# A minibinder on the strand edge of a bacterial S4 domain

The surface covered by this binder had three parts: an exposed β-strand edge, the end of a helix with the loop following it, and a C-terminal tail. It belonged to a bacterial RNA-binding S4 domain-containing protein, and the binder was a 71-residue minibinder.

Target sequence: MIEAVYDVTIRDESIRLGQFLKLANLIESGAEAKEVIADGLVSVNDEVETRRGRQLAIGDVVSVGGMSVRVVSGTDDLPAP

Starting binder: GPPRERFTIEGIEVTLLRRDGRRLWIEVRPRSRAEQQRFMRAMFSRARSGEIRIHRLNPADEPMRLEVELQ

The binder's fourth strand paired with the target's edge strand at Asp7 and Thr9. Its helix lay across target Asn25 and Glu28, while side chains from its sheet met Leu78 and Pro79 in the tail. All structures and effects described here came from structure prediction and may not reflect real binding. Each variant was compared with the baseline, the best design up to that point.

## The paired strand and the helix face

Arg56Lys, in the binder's pairing strand, was predicted to impair binding severely. The arginine had only grazed target Tyr6, Asp7, Thr9, Val72 and Ser73, yet with lysine the complex could not be placed with confidence. Lysine keeps the charge but lacks the flat guanidinium group and its several hydrogen-bond donors. That may have mattered, although such faint contacts did not explain so large an effect.

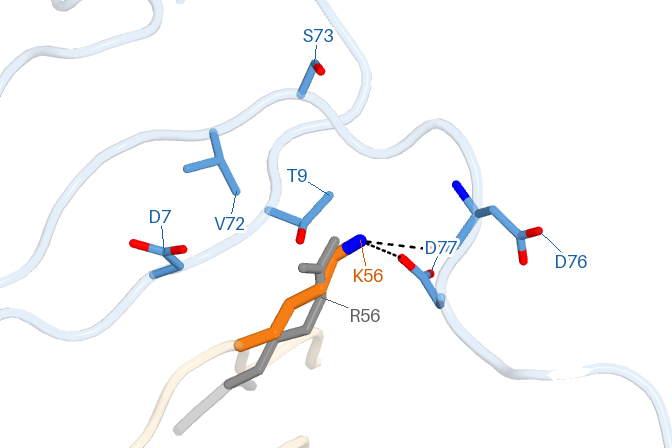
Arg56Lys near target Asp7, Thr9, Val72 and Asp77, with the old side chain in gray, the new one in orange and target residues in blue. These views use one predicted model apiece and draw its polar contacts as dashes; only those that persist from model to model count as bonds in the text.

Gln37Glu + Ala60Arg was predicted to be very harmful and gave no reliable pose. In the binder's helix, Gln37 had rested on target Glu28 and hydrogen-bonded to its backbone, while Ala60, in a binder loop, had touched target Arg11 and bonded to it through the main chain. Each change put a charge beside a like charge, so repulsion was plausible at either site.

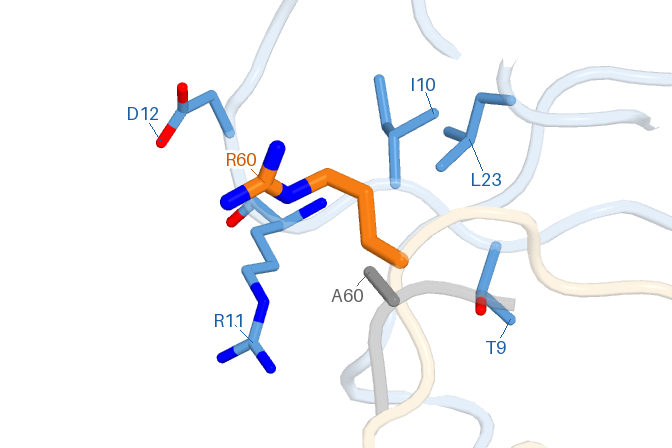
Ala60Arg, laid onto the earlier design's pose, near target Thr9, Arg11, Asp12 and Leu23.

With Met40Gly, binding was predicted to diminish sharply, and the docking became uncertain. This helix residue had packed against target Asn25. Glycine removes the side chain and also tends to destabilize helices, so the cost could have come from lost packing, a looser helix or both.

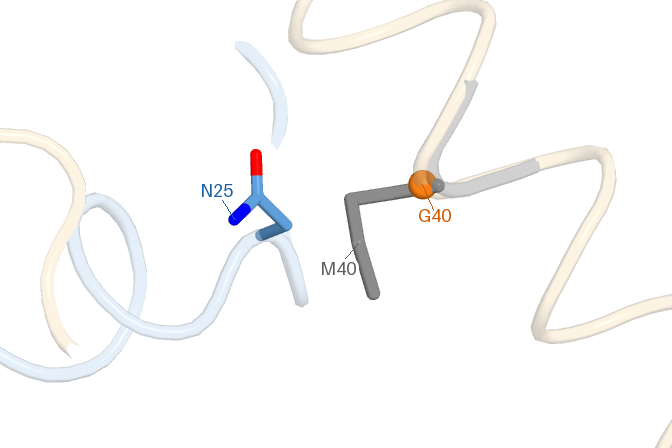
Met40Gly, laid onto the earlier design's pose, beside target Asn25.

## The hydrophobic patch beside the strand edge

Pro59Phe + Arg65Leu was also predicted to impair binding greatly. Binder Pro59, just past the pairing strand, had sat on target Val8 and Leu23, and Arg65, in the fifth strand, had leaned on target Leu78. No dependable arrangement emerged for the variant. A bulky ring might have crowded the proline's site, but the two changes could not be judged separately.

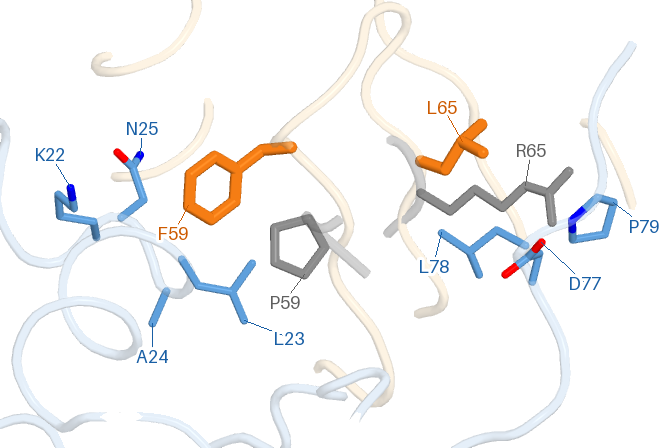
Pro59Phe + Arg65Leu, with target Leu23, Ala24, Leu78 and Pro79 among the residues drawn.

Leu57Trp was predicted to be highly harmful, leaving the binder without a convincing position. Leucine had done two jobs in the pairing strand: its backbone bonded to target Asp7 and Thr9, and its side chain fitted against target Tyr6, Val8 and Ala24. An indole was probably too large for that space, and any displacement would have strained the strand pairing too.

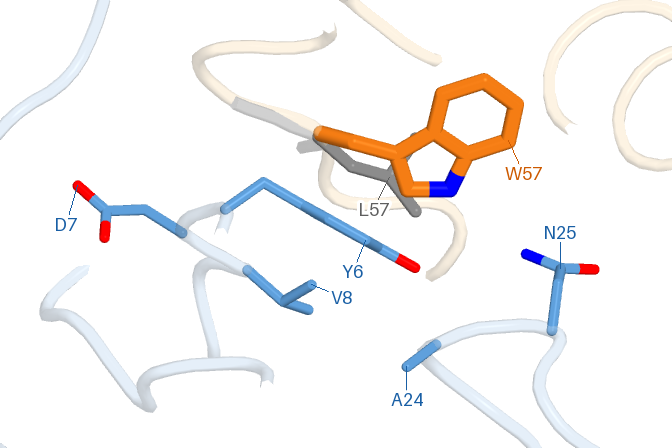
Leu57Trp, laid onto the earlier design's pose, among target Tyr6, Val8 and Ala24.

For Gln36Ser + Leu57Met, the prediction was a steep fall in binding, again without a trustworthy pose. Serine was probably too short to reproduce the hydrogen bond from binder Gln36, in the helix, to target Asn25. Methionine kept position 57 hydrophobic but traded a branched side chain for a more flexible one. Either could have contributed, and the starting design remained the baseline.

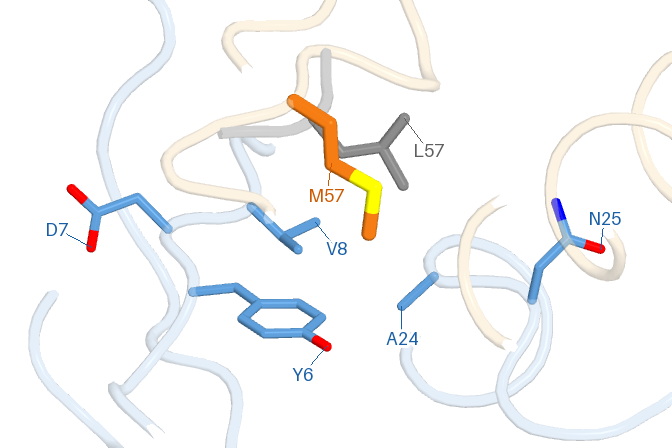
Leu57Met near target Tyr6, Val8, Ala24 and Asn25.

## Around target Thr9 and Arg11

Asn58Phe was predicted to improve binding and became the baseline. The asparagine, in the pairing strand, had packed on target Thr9 and hydrogen-bonded to it. Phenylalanine gave up the bond, kept the packing and reached target Asp77, while binder Arg56 gained a salt bridge to target Asp7. Covering the threonine with a nonpolar group apparently outweighed several losses elsewhere, including the contact between binder Trp25 and target Leu78.

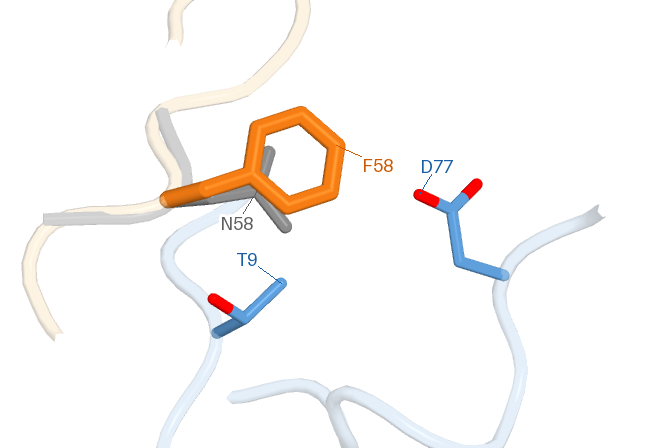
Asn58Phe beside target Thr9 and Asp77.

Gln37Ala + Ala60Arg was predicted to diminish binding drastically. In this baseline, binder Gln37 hydrogen-bonded to target Asn25 and packed on Glu28; alanine lost the bond and hardly reached Glu28. Arg60 found no stable partner, forfeiting the contact with target Arg11. Both variants containing Arg60 had now fared badly, consistent with charge repulsion, but both had also altered position 37.

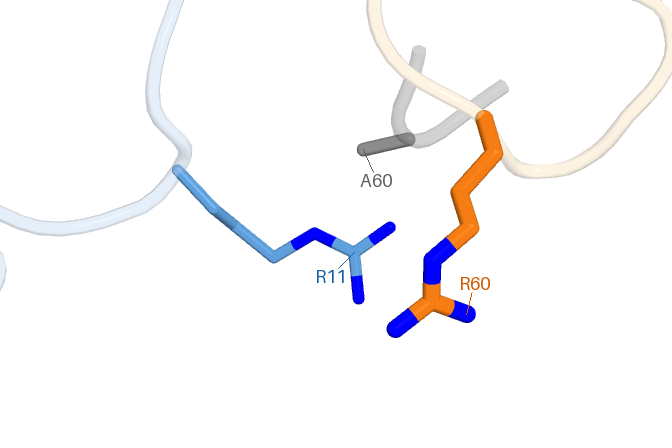
Ala60Arg beside target Arg11.

Pro59Gln was predicted to be harmless, though no gain, and was not kept. The proline's packing on target Val8 and Leu23 gave way to a backbone hydrogen bond with target Thr9, and binder Ala60 lost its packing on target Arg11. Glutamine has the backbone NH that proline lacks, and the new bond may have offset the lost nonpolar contact.

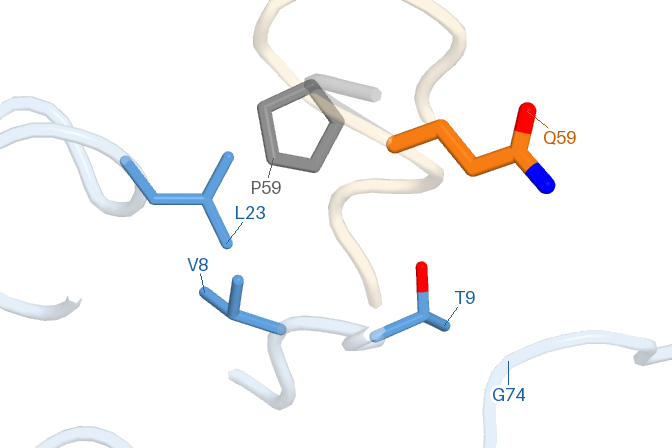
Pro59Gln near target Val8, Thr9 and Leu23.

## The tail and the loop after the target's helix

Binding was predicted to be impaired by Arg65Tyr. Binder Arg65 only brushed target Pro81 in this baseline, whereas tyrosine packed on target Leu78. However, binder Arg56 lost its hold on target Asp7 and Thr9, and Ala60 came off target Arg11. The new tail contact seemed to come at the expense of the fit along the edge strand.

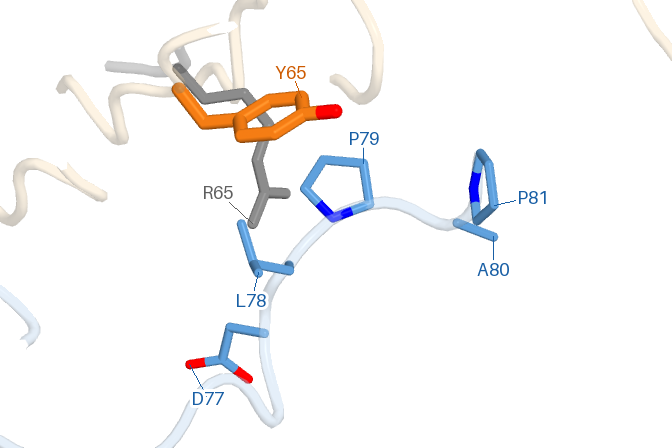
Arg65Tyr beside the target's tail, from Asp77 to Pro81.

Gln36Lys was predicted to be harmful. The binder's glutamine had hydrogen-bonded to target Asn25, which lysine scarcely touched, and a new contact between binder Arg18 and target Pro79 did not make up for it. An amide can both donate and accept hydrogen bonds, while lysine only donates, so glutamine was probably the better match for the asparagine.

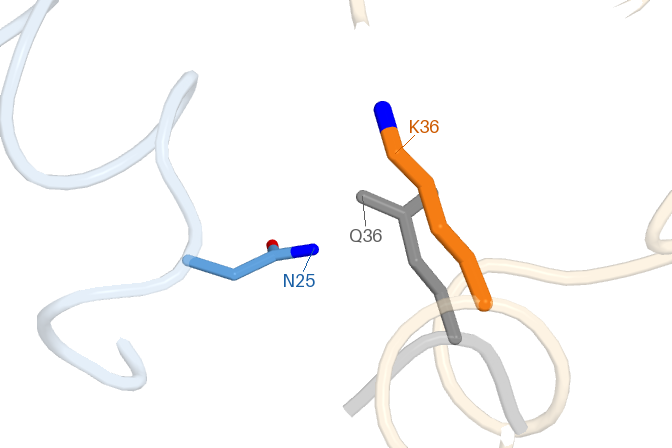
Gln36Lys beside target Asn25.

Phe58Ile was predicted to leave binding about the same, so phenylalanine stayed. Isoleucine still packed on target Thr9 but fell short of Asp77. Binder Arg56 lost its salt bridge to target Asp7, while binder Pro59 gained packing on Thr9, among other small rearrangements. This suggested that nonpolar cover for Thr9 mattered more than an aromatic ring as such.

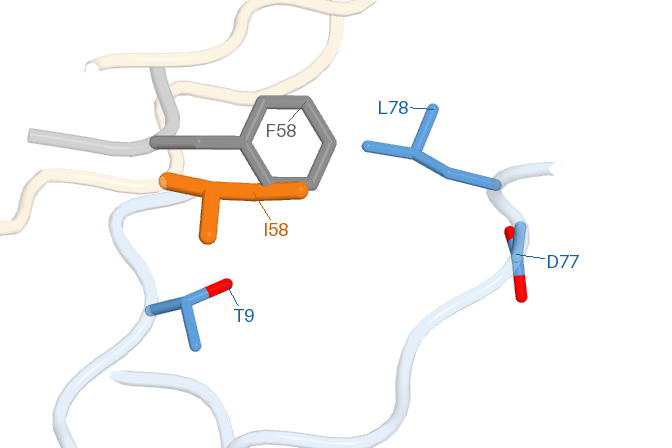
Phe58Ile near target Thr9, Asp77 and Leu78.

In the binder's helix, Arg41Tyr was predicted to be harmless and was not carried forward. It removed a salt bridge to target Glu28, and the tyrosine made no lasting contact in its place. The ion pair apparently contributed little, as is common where charged groups stay exposed to water.

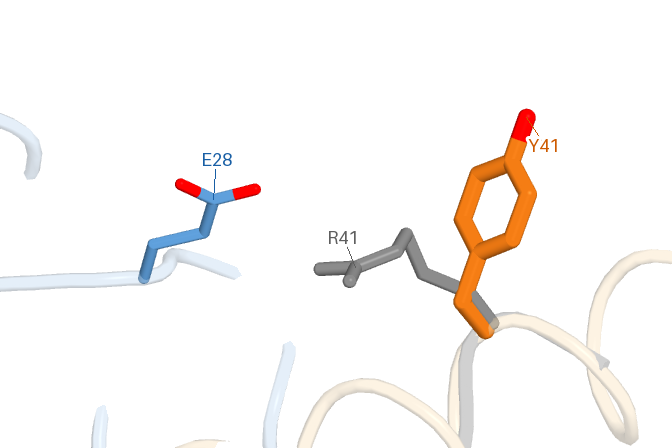
Arg41Tyr near target Glu28.

Glu67Tyr, in the binder's fifth strand, was predicted to boost binding and became the baseline. Glutamate had made no consistent contact, but tyrosine packed on target Leu78 and Pro79. Binder Trp25 also regained Leu78 and hydrogen-bonded to the Pro79 backbone, and binder Arg56 exchanged its packing on target Thr9 for a hydrogen bond. Aromatic rings pack well against leucine and proline, so the two together plausibly gave the tail a surface to settle on. Removing a negative charge near this acidic tail may also have helped.

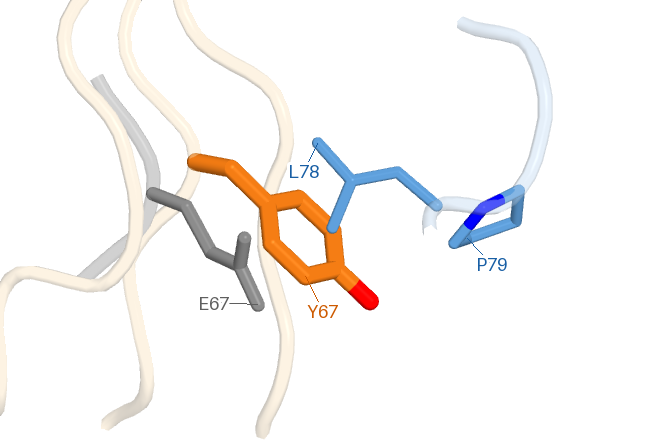
Glu67Tyr beside target Leu78 and Pro79.

## The helix face and the turn after the paired strand

Gln37Tyr + Ala60Gln was predicted to be helpful, and both changes entered the baseline. Where binder Gln37 had by now packed only on target Glu28, tyrosine spread across Asn25, Ile27 and Glu28. Binder Gln60 kept the packing on target Arg11, hydrogen-bonded to its backbone and reached target Leu23. Both side chains added surface without adding charge, and neither could be credited alone. The salt bridge from binder Arg41 to target Glu28 disappeared, again suggesting that it was dispensable.

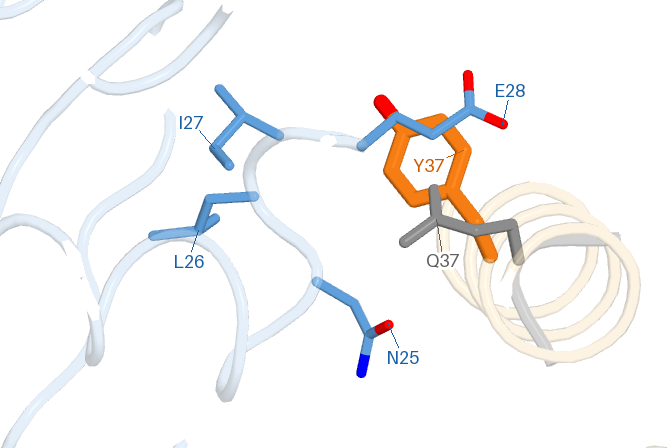
Gln37Tyr along target Asn25, Leu26, Ile27 and Glu28.

Leu57Met + Gln60Gly was predicted to diminish binding and was set aside. Methionine preserved the leucine's packing on target Tyr6, Val8 and Ala24, along with the strand pairing. Glycine lost the contacts with target Arg11 and Leu23, and binder Gln36 no longer bonded to target Asn25. The contacts pointed toward position 60, although methionine was never tested alone and could have shared the blame.

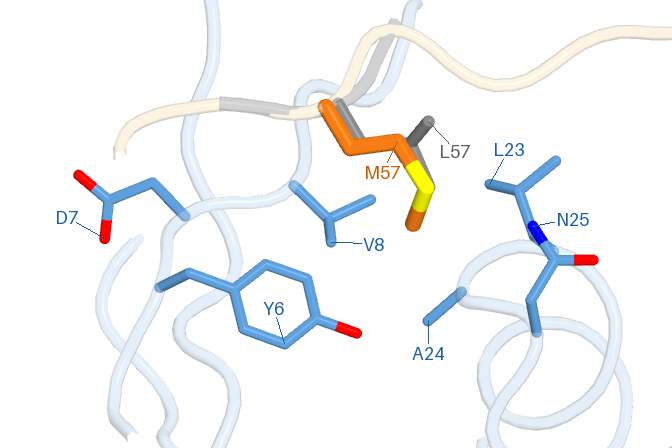
Leu57Met among target Tyr6, Val8, Leu23 and Ala24.

## The assembled interface

The best design carried Gln37Tyr + Asn58Phe + Ala60Gln + Glu67Tyr. It was predicted to bind far better than the starting design, with a confidently modelled interface.

Final binder: GPPRERFTIEGIEVTLLRRDGRRLWIEVRPRSRAEQYRFMRAMFSRARSGEIRIHRLFPQDEPMRLYVELQ

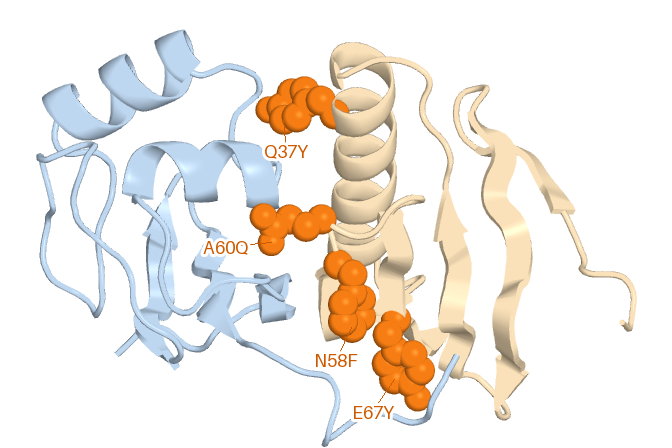
The whole final complex, with the target in pale blue, the binder in pale orange and side chains that differ from the start as orange spheres.

Along the target's edge strand, the predictions favored backbone pairing through binder His55 and Leu57, with leucine seated against target Tyr6, Val8 and Ala24 and binder Ile54 and Phe44 also covering Tyr6. They favored arginine at position 56, which ultimately linked target Asp7 and Thr9 to Asp77 in the tail, and a nonpolar residue, phenylalanine or isoleucine, at 58. Position 59 accepted proline or glutamine.

Around target Asn25, the preferred binder helix offered an amide at 36 and methionine packing at 40, with Arg33 bonding to the nearby target backbone. Tyrosine at 37 and neutral glutamine at 60, facing target Arg11, were favored as a pair. The target's tail was best met by aromatic rings, binder Trp25 and Tyr67, while the salt bridge from position 41 appeared optional.

The predictions argued against lysine at binder positions 36 or 56, glycine at 40, tryptophan at 57 and tyrosine at 65. Less certainly, because these changes came only in pairs, they discouraged placing like charges beside target Glu28 and Arg11, or stripping back the side chains that faced them.